Researcher: How does a nanobody grip a site where acidic side chains and a few lysines surround patches of nonpolar surface? The target is a C-type lectin domain-containing protein from Mytilus, possibly just one domain of it.

Target: MEKVKEQIDTLRKEIIEKDNAFRKEKDQMKETATRHENTLSEIKKAEKLCSQGWEEYKEHCYQFNTKQSNWDEAEIECMKQEGYLLKIDDANEFRWIVARAIAHSVDDIWIGLRQNKNEWKWVVDDQTALFQKWNTNEPSGDADSAPLYVNKDEEADFLIESLNEKKKKIYQ

Starting nanobody: QVQLQESGGGLVQPGGSLRLSCAASGSDGPINYFGWYRQPPGKQREWVATINKDGRAAYADSVKGRFAISRDNAKNTVYLQMNDLKPEDTAVYYCNARERRDESWGQGTQVTVSS

Co-folded model of the target and the binder:
């Protein structure tokens, strides 16, 4: 009886000690993981995403340019800046772009949207334009490109325009 | 994953010509933007030329009129014809391929312009 009680008490003590050691190890692992996350976050912040004169939205860089040119000239100027004409992925990006375009006085803007074989595609990646914000009765006619028009009421939409029209641009 | 392989570098006398090639593999279609960059000895890498899928090209001012970028979409290959070479054109030349946010680089090919 006495010897069995002593053995049970020894096992209980051992279990408690192992449980305490496990909790300590778990806490150390949590601290290490938190430090790792903090270090990764700091490295990310220290990396400058965008060159001087470019604005960051999420993981993209944008330059709003007031110099007017036709669509082909605008694309060449983007390539000289190591960029491309704007692609708009979603409504949140669209709203941000509209707000910033107004701030830069960039209101009639070439974007990277072209028609090829009755499909509207982004020139940077040939993806079909899933996000679209056409004006009433657009797209229409034979024009192959679509500027973004932005007014003071923060209403903006895509229009059909001739490639030869001169417009401002957004580099991306 | 796009992979790029440059070729055509070498030693040439001033006033001479070289043609660089860069073949892309691992893409499902023609590369949207090919570029050439160069890194002169002891200097930072600098942009030389870019060509889009339709063959429209842009050049750095320092090479305009002497260099011509071209591409063969069937071979997914970009070329750089370098004419009237000068000692200051000496550099490692890098091929670049860009599909929006994805950017790939070759390992580089040495061009040396020396008397």
């Amino acid at each position: 009886m006495e010897k069995v009680k002593e053995q049970i008490d020894t096992l209980r003590k051992e279990i408690i000690e192992k449980d305490n050691a496990f909790r300590k190890e778990k806490d150390q692992m949590k601290e290490t993981a938190t430090r790792h996350e903090n270090t990764l976050s700091e490295i990310k912040k220290a990396e400058k995403l965008c060159s001087q004169g470019w604005e960051e939205y999420k993981e993209h860089c944008y330059q709003f340019n007031t110099k007017q040119s036709n669509w082909d000239e605008a694309e060449i100027e983007c390539m000289k800046q190591e960029g491309y004409l704007l692609k708009i992925d979603d409504a949140n990006e669209f709203r941000w772009i509209v707000a910033r375009a107004i701030a830069h006085s960039v209101d009639d803007i070439w974007i990277g949207l072209r028609q090829n074989k009755n499909e509207w595609k982004w020139v940077v990646d040939d993806q079909t334009a899933l996000f679209q914000k056409w004006n009433t009765n657009e797209p229409s006619g034979d024009a192959d490109s679509a500027p973004l028009y932005v007014n003071k009421d923060e209403e903006a939409d895509f229009l059909i325009e001739s490639l030869n029209e001169k417009k401002k641009k957004i580099y991306q | 994953q796009v992979q790029l392989q440059e070729s055509g570098g070498g030693l040439v006398q001033p006033g001479g010509s070289l043609r660089l090639s860069c073949a892309a593999s691992g893409s499902d279609g023609p590369i949207n933007y090919f570029g050439w960059y160069r890194q002169p000895p002891g200097k930072q890498r600098e942009w030389v030329a870019t060509i889009n899928k339709d063959g429209r090209a842009a050049y750095a001012d320092s090479v305009k009129g002497r260099f011509a970028i071209s591409r063969d979409n069937a071979k997914n290959t970009v070329y750089l014809q370098m004419n009237d070479l000068k000692p200051e054109d000496t550099a490692v030349y890098y091929c670049n391929a860009r599909e929006r946010r994805d950017e790939s680089w070759g390992q580089g090919t040495q061009v040396t312009v020396s008397s």

Modeller: It has to satisfy the polar groups it covers while fitting the surface between them. All structures and binding effects here are computed, not measured. Numbering runs sequentially along each chain, without an antibody scheme. Each variant is compared with the baseline, the best design so far.

Researcher: What happens with Y33I in CDR1 together with R101T in CDR3?

Modeller: Predicted binding is reduced. In the baseline, Tyr33 hydrogen-bonds to target Glu75 and lies against Met79 and Val124, while Arg101 rests on target His60. The variant has no reliable pose, and the two changes cannot be judged separately.

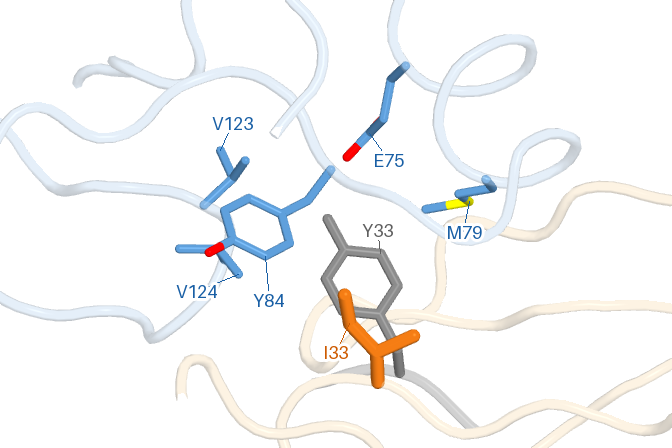
Y33I near target Glu75, Met79 and Val124, with the old side chain gray, the new one orange and target residues blue. The close-ups each come from a single predicted structure, whose polar contacts are dashed; the description keeps to bonds found in a majority of the models.

Researcher: And Y33F alone?

Modeller: It comes out behind in the prediction, with an uncertain pose. Phenylalanine keeps the ring but lacks the hydroxyl, suggesting that the hydrogen bond to target Glu75 matters.

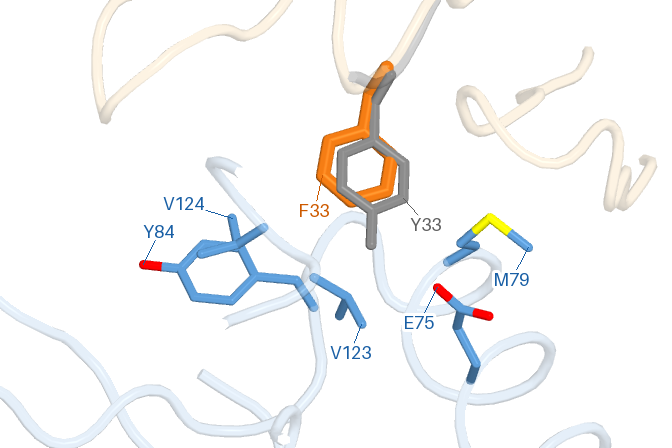
Y33F laid onto the earlier design's pose, near target Glu75, Met79 and Val124.

Researcher: What about R56E in CDR2?

Modeller: Computed binding goes down. Arg56 only grazes target Asp72, Glu75 and Met79. No dependable pose emerges, but a glutamate beside those acids would plausibly be repelled.

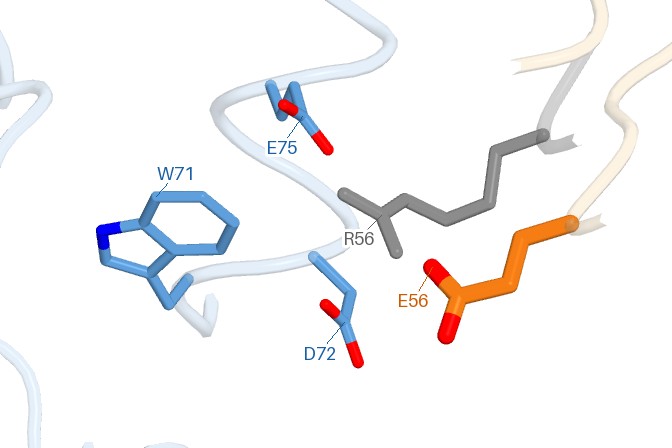
R56E beside target Trp71, Asp72 and Glu75.

Researcher: How does R98S in CDR3 fare?

Modeller: Predicted binding is reduced. Arg98 hydrogen-bonds to the backbone of target Glu82. Serine is probably too short to reach it, though the variant's placement is unresolved.

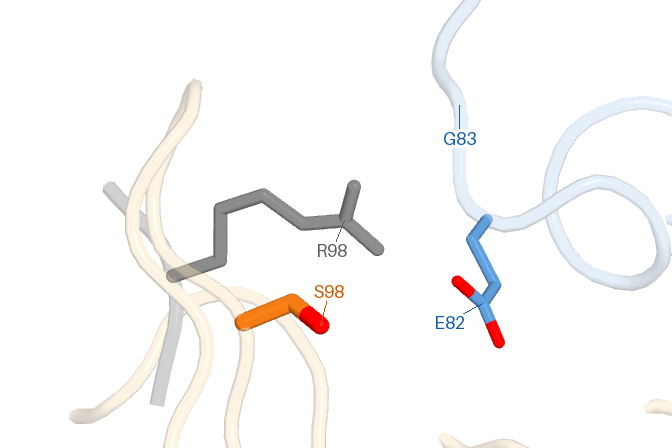
R98S near target Glu82 and Gly83.

Researcher: What does T50K do in CDR2?

Modeller: The variant comes out behind in the prediction and cannot be placed reliably. Thr50 sits against target Met79, where a long, charged lysine may be hard to accommodate.

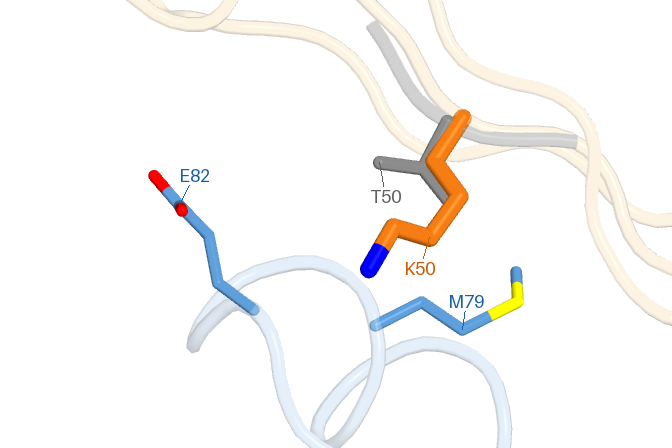
T50K near target Met79 and Glu82.

Researcher: And T50V?

Modeller: Computed binding goes down, without a trustworthy pose. Valine resembles threonine in shape and should suit target Met79, so the contacts don't explain this result.

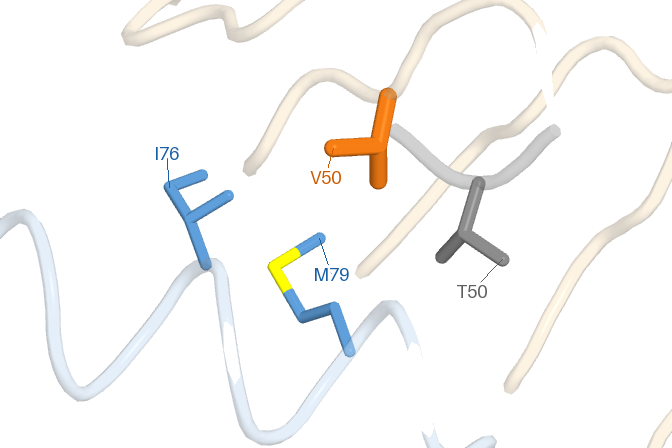
T50V near target Ile76 and Met79.

Researcher: What about N52K, also in CDR2?

Modeller: Predicted binding is reduced, and the pose is unclear. Asn52 hydrogen-bonds to target Glu75. Lysine offers a complementary charge, but its length may not suit the spacing.

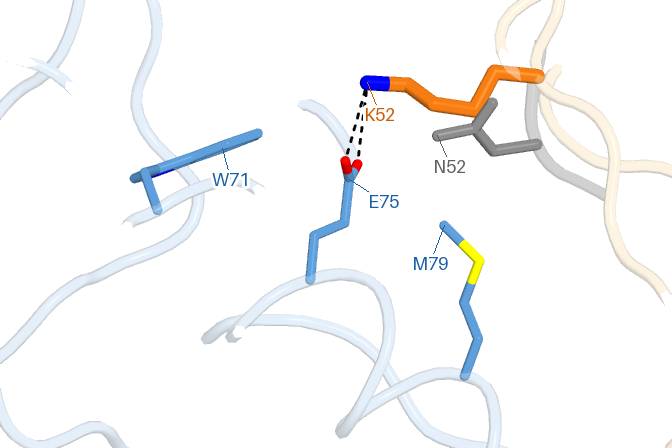
N52K near target Trp71, Glu75 and Met79.

Researcher: And A57L with A58D in the same loop?

Modeller: The pair comes out behind in the prediction. Ala57 has no consistent partner, and Ala58 brushes target Ile76, Met79 and Lys80. Aspartate might dislike the nonpolar neighbours, but with two changes and no settled pose, that is speculation.

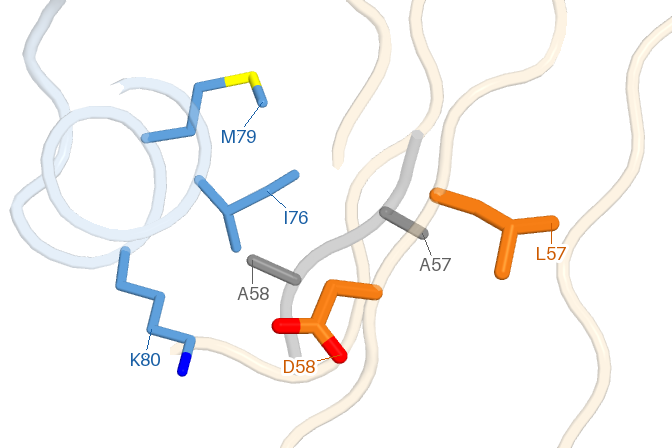
A57L and A58D, with target Ile76, Met79 and Lys80.

Researcher: What follows from R100H in CDR3?

Modeller: Predicted binding is improved, making this the baseline. Arg100 lies against target Tyr84, Lys87 and Val124 and forms a salt bridge with Asp89, but its positive charge sits close to Lys87. His100 hydrogen-bonds to target Tyr84 and Asp89 and nestles against Lys87, Val124 and Asp125. The binder's Arg101 also gains a salt bridge with target Glu93. A largely neutral ring probably eases repulsion while still making polar contacts.

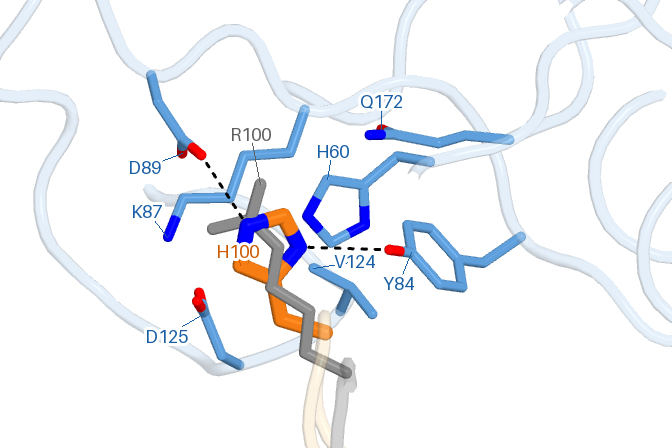
R100H among target Tyr84, Lys87, Asp89, Val124 and Asp125.

Researcher: What about N32P in CDR1?

Modeller: Predicted binding is essentially unchanged, so the baseline keeps Asn32. Proline preserves contact with target Val124 and Asp125 but gives up hydrogen bonds to Asp126 and the Val123 backbone. Those bonds may contribute little, or proline's rigidity may compensate.

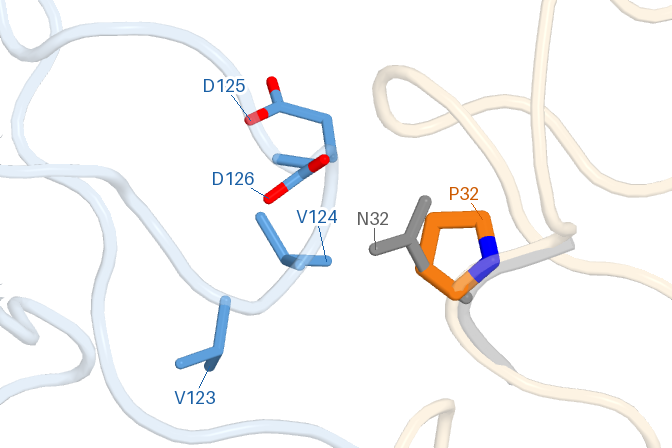
N32P beside target Val123, Val124, Asp125 and Asp126.

Researcher: And K53H in CDR2?

Modeller: Computed binding goes down sharply, and no credible pose remains. Lys53 forms a salt bridge with target Asp126, which a shorter, mostly uncharged histidine is unlikely to replace.

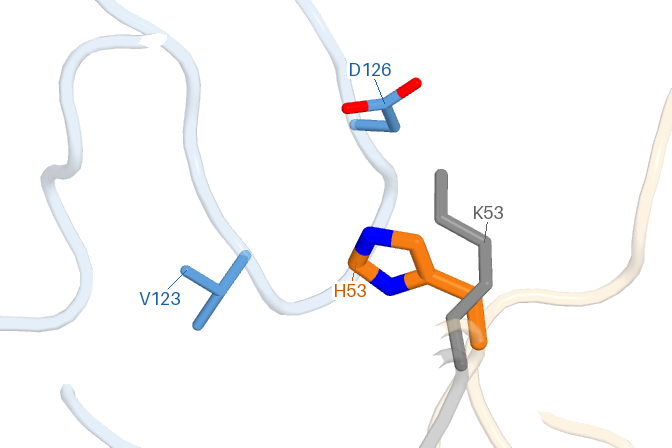
K53H near target Val123 and Asp126.

Researcher: How does Y33H fare?

Modeller: It comes out far behind in the prediction, with its placement uncertain. Tyr33 now touches target Tyr84 as well as Met79 and Val124. The smaller histidine probably cannot fill that space and also reach Glu75.

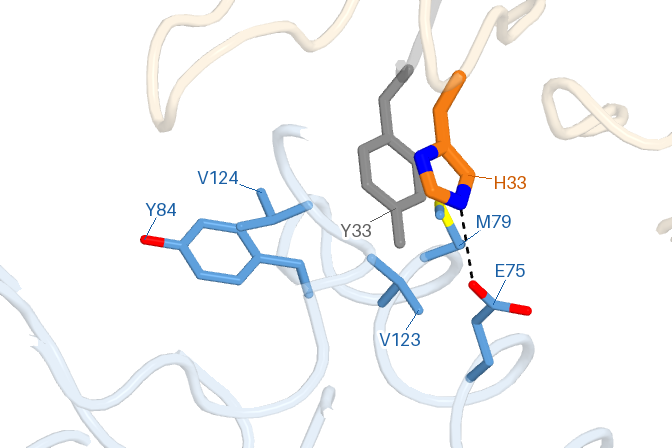
Y33H among target Glu75, Met79, Tyr84 and Val124.

Researcher: What about Y33F with His100 in place?

Modeller: Predicted binding is reduced here too. The ring stays against target Met79, Tyr84 and Val124, but the hydrogen bond to Glu75 disappears. The binder's His100 gains packing against target Tyr84, while Arg101 loses its salt bridge with Glu93. Ring contact without the hydroxyl seems insufficient.

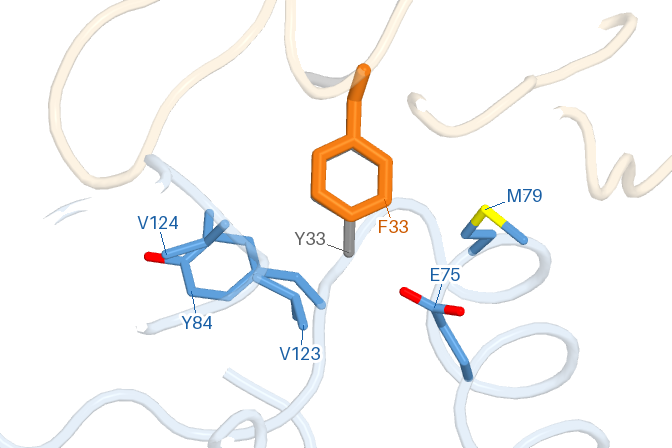
Y33F among target Glu75, Met79, Tyr84 and Val124.

Researcher: And H100Q?

Modeller: Computed binding goes down. Glutamine touches only target Asp125, losing histidine's contacts with Tyr84, Lys87, Asp89 and Val124. Removing arginine's charge is therefore unlikely to be the whole story at this position, and the ring's shape probably counts too.

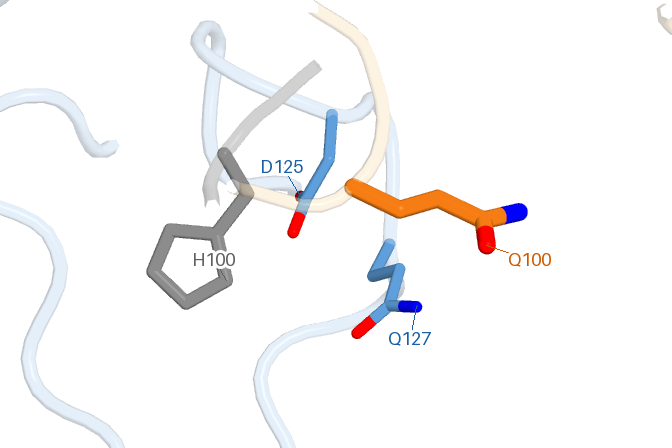
H100Q near target Asp125 and Gln127, with the old binder laid onto the new pose.

Researcher: What does R56L do?

Modeller: It comes out ahead in the prediction and becomes the baseline. In the His100 design, Arg56 forms salt bridges with target Asp72 and Glu75. Leucine instead lies along the helix, against Asp72, Glu75, Ile76 and Met79, and the binder's Tyr33 gains packing against Glu75. The binder also loses the bonds from His100 to target Asp89 and from Arg101 to Glu93. Covering the helix apparently outweighs these losses, since exposed salt bridges often contribute little in water.

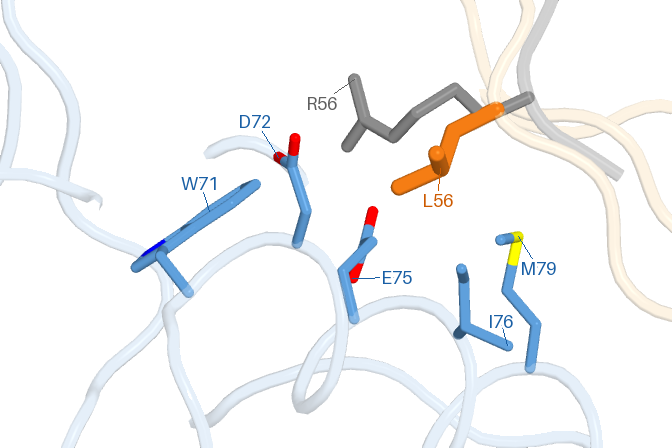
R56L beside target Asp72, Glu75, Ile76 and Met79.

Researcher: What about Y59F in CDR2?

Modeller: Computed binding stays about level, so Tyr59 remains. Either ring only skims target Lys80, although the binder's Ala58 gains contact with that lysine. This peripheral hydroxyl seems dispensable.

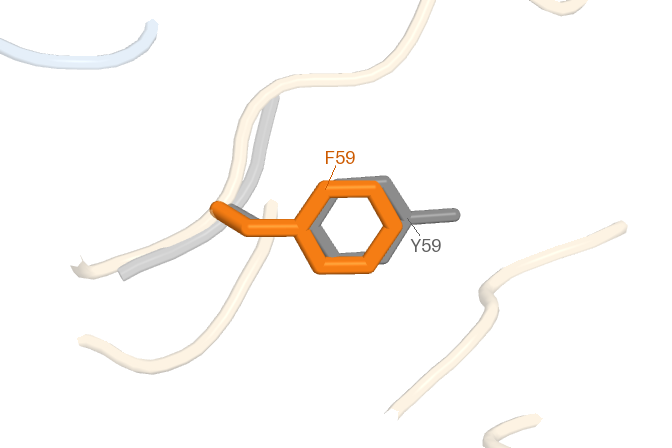
Y59F, with no target residue close enough to be drawn.

Researcher: And N32P together with E99R in CDR3?

Modeller: Predicted binding is improved, and both changes enter the baseline. Pro32 keeps only Asn32's contact with target Val124. Glu99 grazes that same valine, and Arg99 lightly touches both it and Tyr84. The binder's His100 regains its hydrogen bond to target Asp89 and packs against it, while Arg101 gains a hydrogen bond to target Tyr62. Exchanging an acid for a base may suit this acidic surface. However, E99R never appears alone, and N32P alone is neutral on a different baseline, so the credit belongs to the pair.

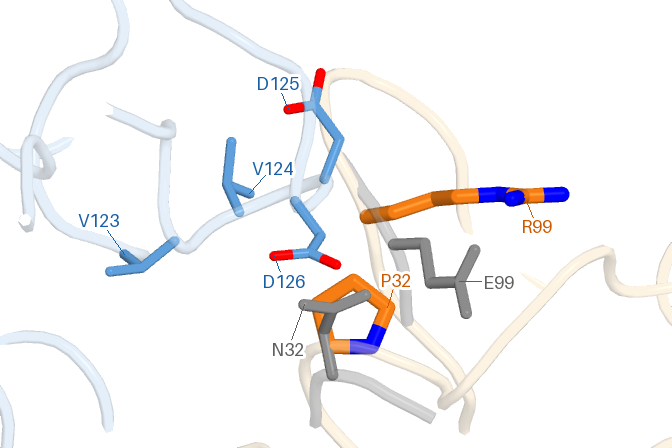
The N32P and E99R variant, near target Val123, Val124, Asp125 and Asp126.

Researcher: What happens with P32L?

Modeller: Computed binding goes down steeply. Leucine leaves target Val124 for Asp125 and Asp126. The binder's His100 gains a hydrogen bond to the Asp125 backbone, but Tyr33 loses packing against target Glu75 and Tyr84, and framework Tyr37 loses packing against target Glu82. The bulkier side chain may push the binder out of position.

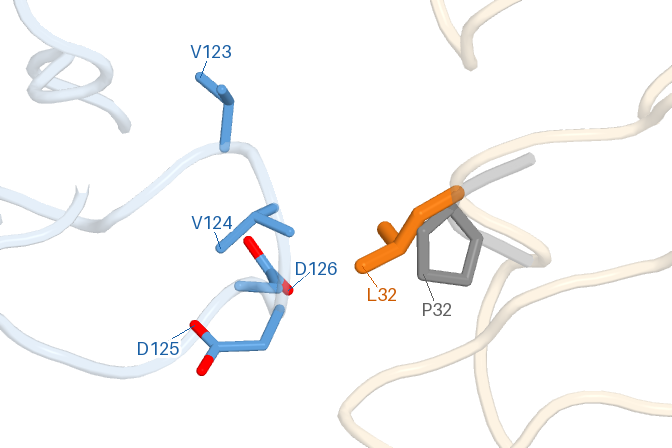
P32L beside target Val123, Val124, Asp125 and Asp126.

Researcher: Which design leads overall?

Modeller: The one carrying N32P, R56L, E99R and R100H. It comes out far ahead of the start in the prediction, though confidence in its interface is only moderate.

Final nanobody: QVQLQESGGGLVQPGGSLRLSCAASGSDGPIPYFGWYRQPPGKQREWVATINKDGLAAYADSVKGRFAISRDNAKNTVYLQMNDLKPEDTAVYYCNARRHRDESWGQGTQVTVSS

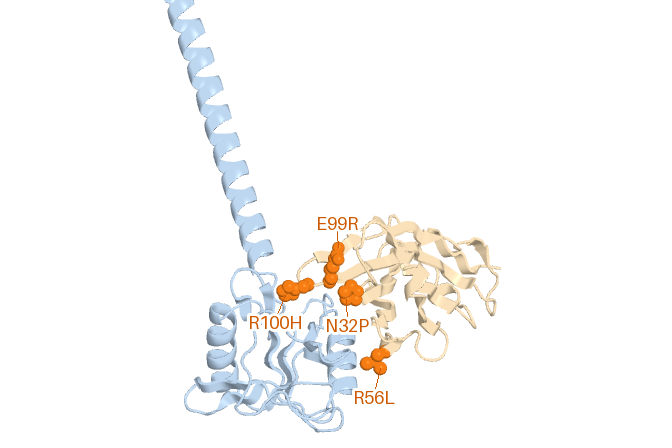
The whole final complex, with the target pale blue, the binder pale orange and side chains that differ from the start as orange spheres.

Researcher: So what does this target want from a binder?

Modeller: The predictions favor well-fitted polar contacts around nonpolar packing. On the binder, that means Tyr33, with its ring on target Met79, Tyr84 and Val124 and its hydroxyl at Glu75. They favor keeping Thr50 against target Met79, Asn52 at Glu75, positively charged Lys53 at Asp126 and long Arg98 at the Glu82 backbone. Leucine suits position 56 against the target helix, histidine suits position 100 between target Tyr84, Lys87 and Asp89, and compact Pro32 works alongside Arg99.

In the final model, Arg101 also forms salt bridges with target Asp89 and Glu93, and framework Tyr37 and Trp47 meet target Glu82, though no variant tests these residues individually.

The predictions argue against replacing Tyr33 or Lys53, and against an acid at binder position 56, leucine at 32 or glutamine at 100. Nor do they reward positive charge everywhere on this acidic site: lysine at 50 or 52 comes out behind, and a charge seems useful only where the side chain also fits.